The surface this binder covers is a stretch of loops on a pentapeptide repeat-containing protein from a Chloroflexota bacterium, where aromatic side chains lie among charged ones.

Target: MIDSKKIIYKGKKAVDEWITNHPDQRLDLSNLRFDKYDFKGWRLSRSIFNNASFIDCNFSEADISEISALNTNFSGCDFNNASLNRSNFSGSNCTGADFTNAWLYRCNFSGADLSNANFHLATTHKVKWPNDIILK

Starting minibinder, 70 residues with two helices: MVMTKEEMEEYLAEMKKAHKRYSKQKKKVSKDPNASKEDLEKLAALWKNLQEMMDKYDRQRELRAEAARQ

Structure prediction before any mutation:
Amino acid sequence: MIDSKKIIYKGKKAVDEWITNHPDQRLDLSNLRFDKYDFKGWRLSRSIFNNASFIDCNFSEADISEISALNTNFSGCDFNNASLNRSNFSGSNCTGADFTNAWLYRCNFSGADLSNANFHLATTHKVKWPNDIILK
Amino acid sequence: MVMTKEEMEEYLAEMKKAHKRYSKQKKKVSKDPNASKEDLEKLAALWKNLQEMMDKYDRQRELRAEAARQ
Repeated sequence: MIDSKKIIYKGKKAVDEWITNHPDQRLDLSNLRFDKYDFKGWRLSRSIFNNASFIDCNFSEADISEISALNTNFSGCDFNNASLNRSNFSGSNCTGADFTNAWLYRCNFSGADLSNANFHLATTHKVKWPNDIILK
Repeated sequence: MVMTKEEMEEYLAEMKKAHKRYSKQKKKVSKDPNASKEDLEKLAALWKNLQEMMDKYDRQRELRAEAARQ
């Protein structure tokens, strides 16, 4: 098995190639830390983000669908127009995150902190919200 | 009846296209305080189509899981 944690630092093209060449594996970003990193338009679907930190990162237009992001820090992240469908954000810190126009179908935000998060025009059908929050 | 793995992947790709069309129209309508009846009807139709696709995808995931248990 190739250690997928090192692939992320080689850039978008390397990640695209890794995913194409390892269709039976998930890219593992667990426990990694990123500050203000630009993932705009990246293809990271099905990746494992558990216990990682992505403070003030740009995920706009990214495909982060079907990811596992348990206890992950996404404070201040830009998810504008991102595809996040069926992703698990349980226990994550999404404070101040911008989900404008994001596709959040069947996302799980149980135990997540959504303080000051923006869901303007997001597609939130069948989202599991933290602690009985009613969708606005 | 139950979709194959390849059919599910193709369907997911079509759902992503449908979501893009819906999102584009939703943004157009949100920017226009005088959105026409036609624009609003198109938005509603795109949402209905996307919702139906998402529901079908959910049923297929459940059917595939049930089949795998047998």

Every structure and outcome here is computed, not measured. Each mutant is made from and compared with the template, the best design so far. Substituted positions belong to the binder, their contact partners to the target.

Q: Suppose we swap L to Q at position 12, which grazes target E66 and N85, and M to F at position 54, which rests on Y105 and H125. Is that a predicted upgrade?

A: No, a downgrade, and the mutant cannot be placed reliably. Rigid phenylalanine may fit poorly where methionine can bend.

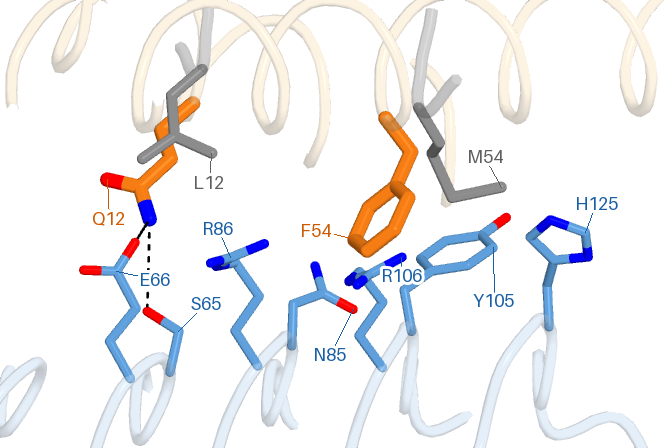
M to F at 54 and L to Q at 12 near Y105, H125 and E66, with old side chains gray, new ones orange and target residues blue. Here and below, any dashes link polar atoms that lie close in one sampled model; the description keeps to bonds found in a majority of the models.

Q: Does modelled binding improve with S to D at position 30, against target L121, plus M to W at position 3 and E to K at position 41, both lacking steady partners?

A: No, it declines, leaving the docking uncertain. A carboxylate may be unwelcome beside leucine.

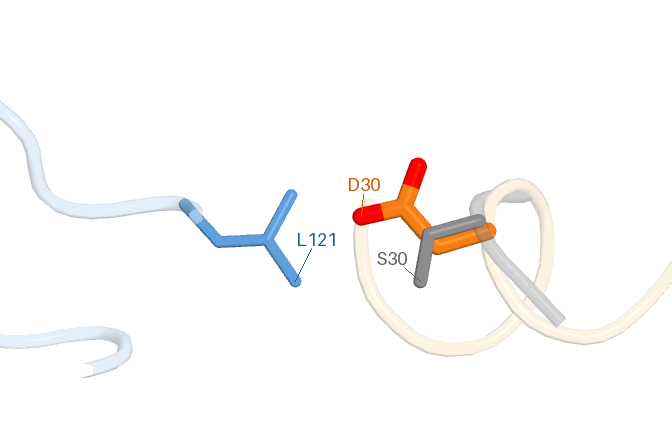
S to D at 30 beside target L121, overlaid on the template's pose.

Q: Binder M15 lies on target W103, Y22 brushes T123, and D58 pairs with R86, R106 and K126. What do M to I at position 15, Y to G at position 22 and D to E at position 58 do to the complex?

A: They greatly weaken it in prediction, and no dependable arrangement emerges. Longer glutamate may misalign the salt bridges, and glycine may loosen the first helix.

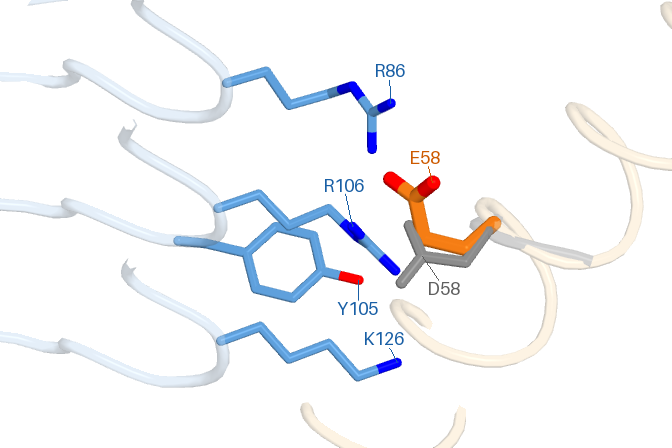
D to E at 58 among target R86, Y105, R106 and K126, overlaid on the template's pose.

Q: What happens with H to W at position 19, which contacts target W103 and T123, and Q to E at position 51, which skims H125?

A: Predicted binding goes up, and this becomes the template. W19 keeps histidine's contacts, including the T123 hydrogen bond, and adds A102. The larger ring plausibly buries more surface, though E51 may contribute.

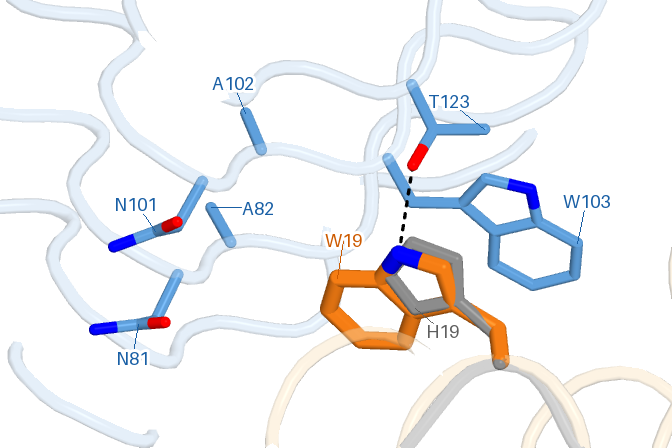
H to W at 19 near target A102, W103 and T123.

Q: Binder M15 meets target W103, E51 skims H125, and M54 covers Y105 and H125. Do M to I at position 15, E to A at position 51 and M to E at position 54 improve affinity?

A: No, predicted affinity drops. I15 keeps W103, and E54 gains bonds to R86 and W103, but positions 51 and 54 leave H125. Burying a charge among rings may cost more than those bonds repay.

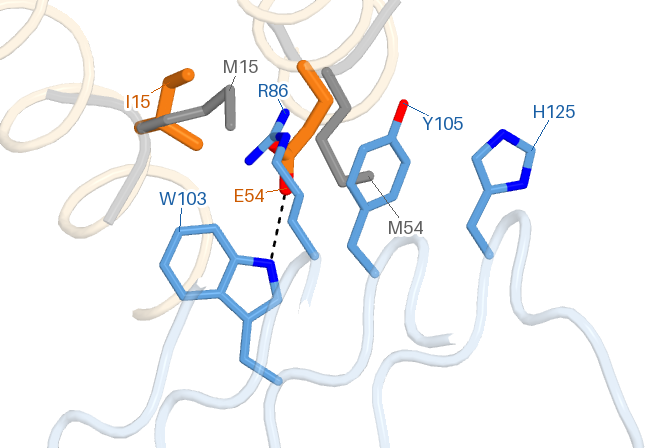
M to E at 54 and M to I at 15 near target R86, W103 and Y105.

Q: Binder K16 leans on target W103, W47 on H125, and M54 on Y105 and H125. Would K to N at position 16, W to T at position 47 and M to T at position 54 be an upgrade?

A: No, a large predicted downgrade, without a trustworthy placement. Short polar side chains probably cannot cover those rings.

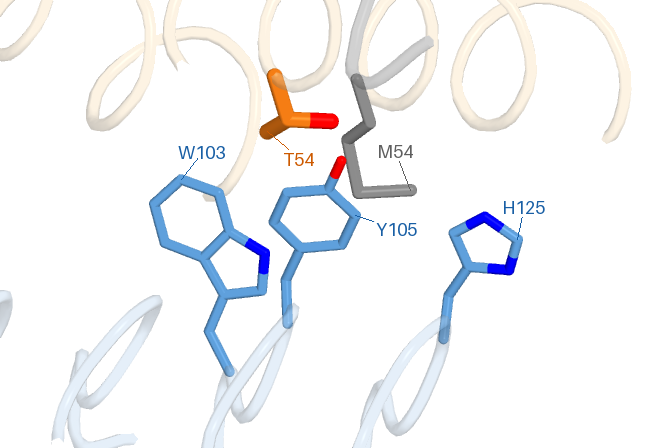
M to T at 54 near target W103, Y105 and H125.

Q: Binder L12 grazes target N85 and W103, E51 skims H125, and M54 covers Y105. Is binding improved by L to A at position 12, E to K at position 51 and M to Q at position 54?

A: No, computed binding declines sharply, and the contacts are unresolved. Glutamine approximates methionine's size, so its polarity is one suspect.

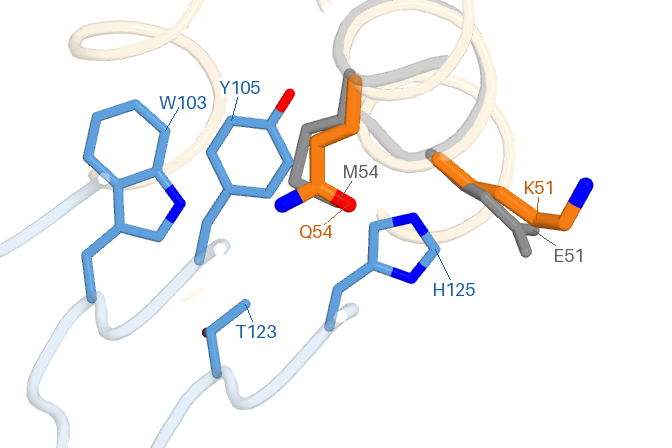
M to Q at 54 and E to K at 51 near target Y105 and H125, overlaid on the template's pose.

Q: Near binder E51 and M54, which meet target H125, D55 salt-bridges to K126. What do E to L at position 51, M to A at position 54 and D to Q at position 55 do to the complex's modelled strength?

A: They weaken it. L51 settles onto H125, but A54 retains only Y105 and Q55 loses the bridge, losses that apparently outweigh the gain.

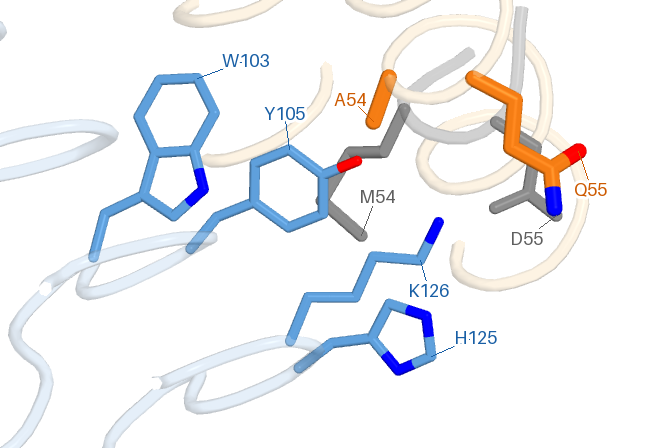
M to A at 54 and D to Q at 55 near target Y105, H125 and K126.

Q: Binder Y22 brushes target T123, S23 brushes N101, and K26 hydrogen-bonds to the backbone of L121 and A122. What happens with Y to F at position 22, S to T at position 23 and K to L at position 26?

A: Predicted binding stays put, as does the template. F22 and T23 graze T123, while L26 still lies against L121, suggesting lysine's hydrogen bonds are dispensable here.

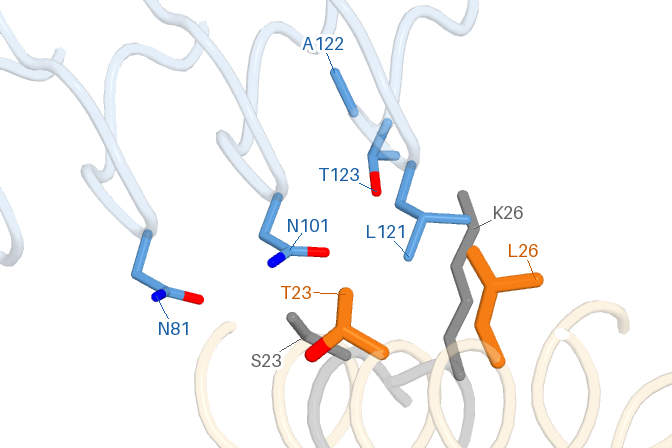
K to L at 26 and S to T at 23 near target L121, A122 and T123.

Q: Binder K27 grazes target N101, W47 covers H125, and R61 abuts R86. Do K to N at position 27, W to S at position 47 and R to W at position 61 improve affinity?

A: No, expected affinity drops. Neither S47 nor W61 holds a partner, so lost packing may outweigh any relief of charge repulsion.

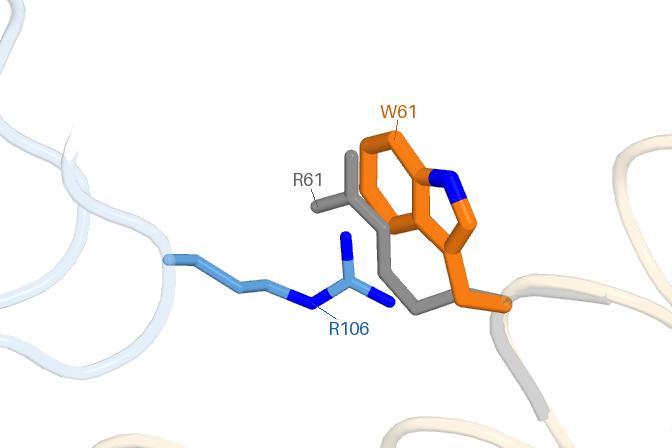
R to W at 61 near target R106, with the template overlaid on the new pose.

Q: Suppose we swap R to V at position 61, beside target R86, with E to D at position 9 and D to N at position 32, neither in steady contact. Is that an upgrade?

A: Yes, a predicted upgrade, and the new template. V61 touches R86 without repelling it, and D9 salt-bridges to R46, although binder K5 also nears that positive charge. Either gain could be responsible.

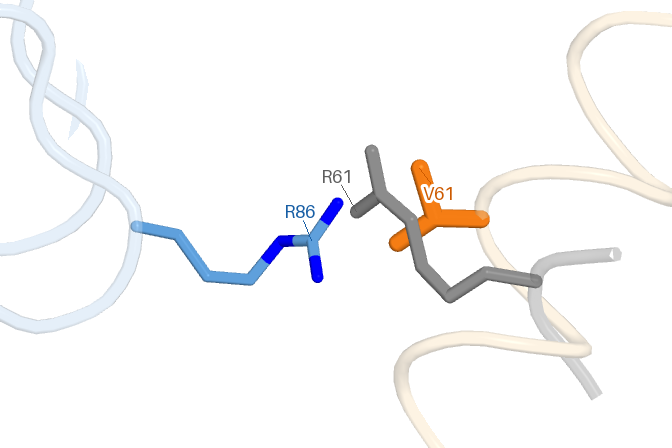
R to V at 61 beside target R86.

Q: Binder L12 skims target R46, E66 and N85, K27 now hydrogen-bonds to N81, and S30 meets L121. Does binding improve with L to V at position 12, K to R at position 27 and S to G at position 30?

A: No, modelled binding declines steeply. V12 and G30 lose contact, R27 only grazes N81 and N101, and binder D9 leaves R46. The first helix seems to loosen at both ends.

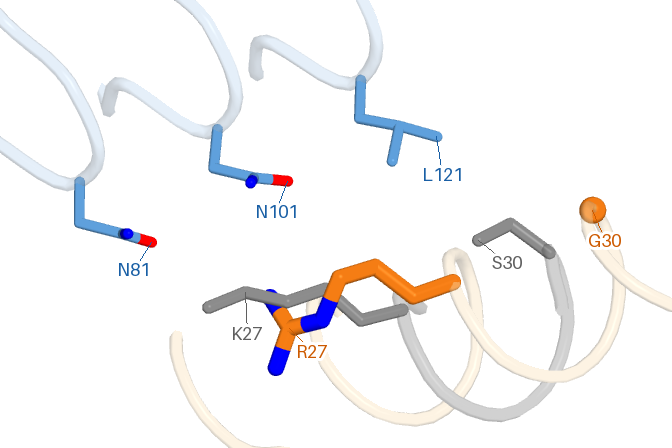
K to R at 27 and S to G at 30 near target N81, N101 and L121.

Q: Binder W47 covers target T123 and H125, D55 pairs with K126, and V61 meets R86. What do W to Q at position 47, D to E at position 55 and V to M at position 61 do to the complex?

A: They are predicted to weaken it. Q47 and E55 disengage, and M61 merely brushes R106. Contacts appear elsewhere, but those to R46 go, suggesting a shifted binder.

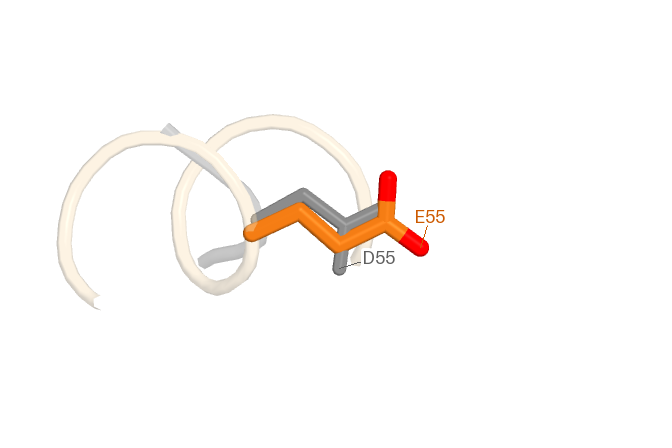
D to E at 55, with the template overlaid on the new pose and no target residue close enough to draw.

Q: What happens with E to K at position 6, which lacks a partner, L to A at position 12, which skims target R46, E66 and N85, and S to H at position 30, against L121?

A: Computed binding goes up, and the mutant becomes the template. K6 and A12 make no lasting contact, while H30 keeps L121 and adds packing and a hydrogen bond with H120. Its longer reach is a plausible, unisolated cause.

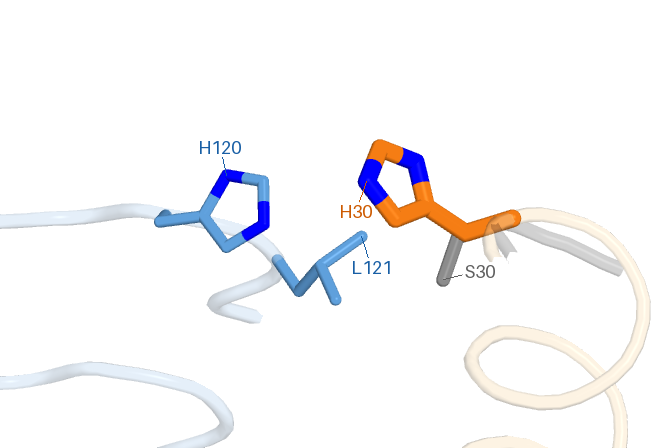
S to H at 30 beside target H120 and L121.

Q: Binder W19 contacts target N81, W103 and T123, K26 holds L121 and A122, and V61 meets R86. Do W to H at position 19, K to A at position 26 and V to R at position 61 improve affinity?

A: No, predicted affinity plunges, and placement becomes unreliable. Smaller side chains and renewed repulsion from R86 may share the blame.

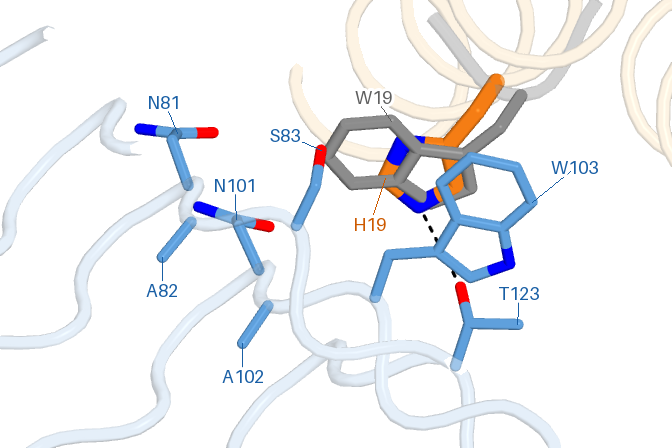
W to H at 19 near target N81, W103 and T123.

Q: Binder D9 pairs with target R46, K26 holds L121, and M54 now spans W103 and Y105. Would D to L at position 9, K to Y at position 26 and M to Y at position 54 be an upgrade?

A: No, a large computed downgrade, with no convincing docking. Leucine cannot form the salt bridge, and the tyrosines may crowd the interface.

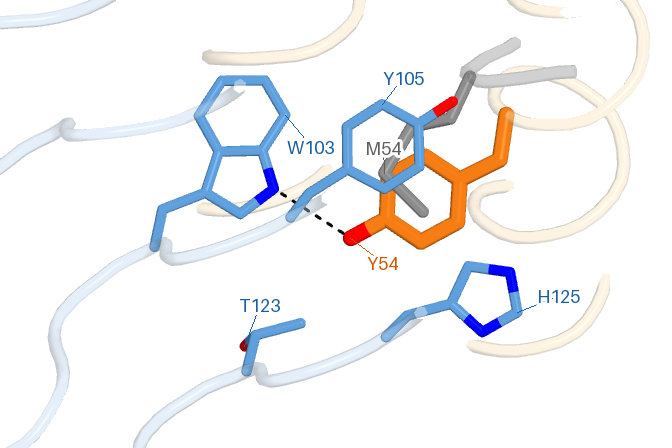
M to Y at 54 near target W103 and Y105.

Q: Binder K5 hydrogen-bonds to target P23's backbone, D9 pairs with R46, and W19 rests on W103. Is binding improved by K to F at position 5, D to Q at position 9 and W to L at position 19?

A: No, predicted binding falls far, and the geometry is uncertain. Leucine lacks tryptophan's broad ring and hydrogen-bond donor, though the other substitutions probably sacrifice bonds too.

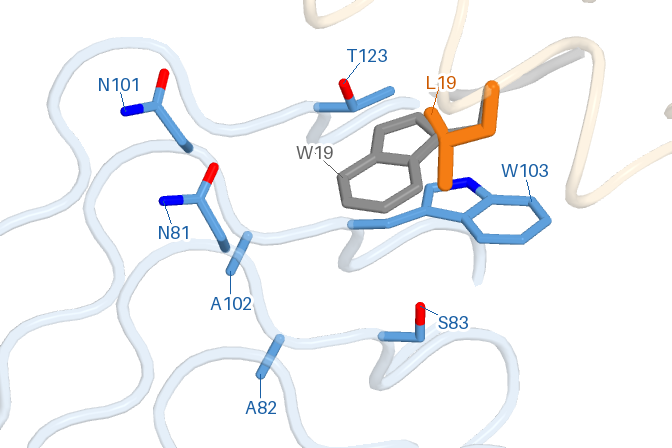
W to L at 19 near target N81, W103 and T123.

Q: Binder K27 bonds to target N81, E51 skims H125, and D55 pairs with K126. What do K to Y at position 27, E to R at position 51 and D to L at position 55 do to the complex's predicted strength?

A: They weaken it. The new side chains make only glancing contacts, and binder W47 leaves T123. The lost polar bonds likely matter.

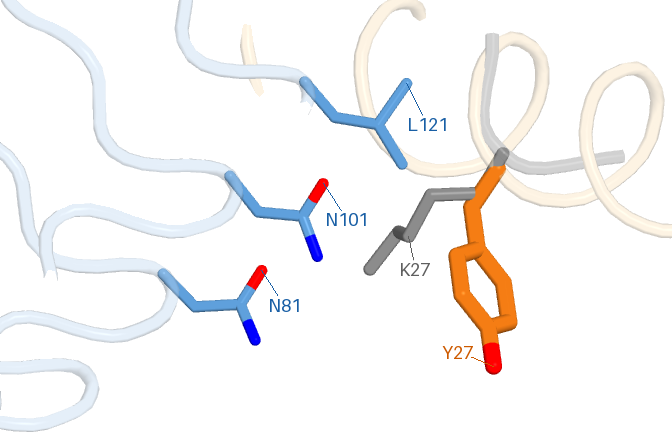
K to Y at 27 near target N81, N101 and L121.

The best design carries K6, D9, A12, W19, H30, N32, E51 and V61. It is predicted to bind far better than the start, with a confidently modelled interface.

Final sequence: MVMTKKEMDEYAAEMKKAWKRYSKQKKKVHKNPNASKEDLEKLAALWKNLEEMMDKYDRQVELRAEAARQ

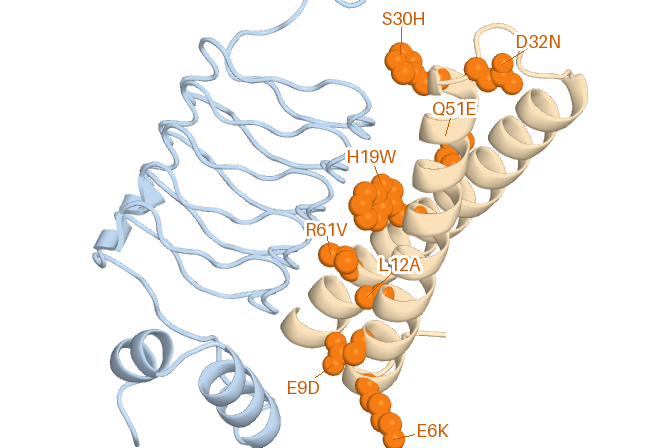
The final complex, with the target pale blue, the binder pale orange and the changed side chains as orange spheres.

Because substitutions come in groups, individual preferences remain inferences. On the first helix, the predictions favor tryptophan at 19, joining M15 and K16 around target W103. They also favor aspartate at 9 for R46, lysine at 27 for N81 and histidine at 30 for H120. Position 26 appears to accept lysine or leucine against L121.

On the second helix, they favor tryptophan at 47 and flexible, nonpolar methionine at 54 over the target's rings, aspartates at 55 and 58 facing K126, R86 and R106, and neutral valine at 61. They discourage polar, tiny or aromatic replacements at 54, smaller residues at 19 or 47, lengthening those aspartates, and positive charge beside target R86.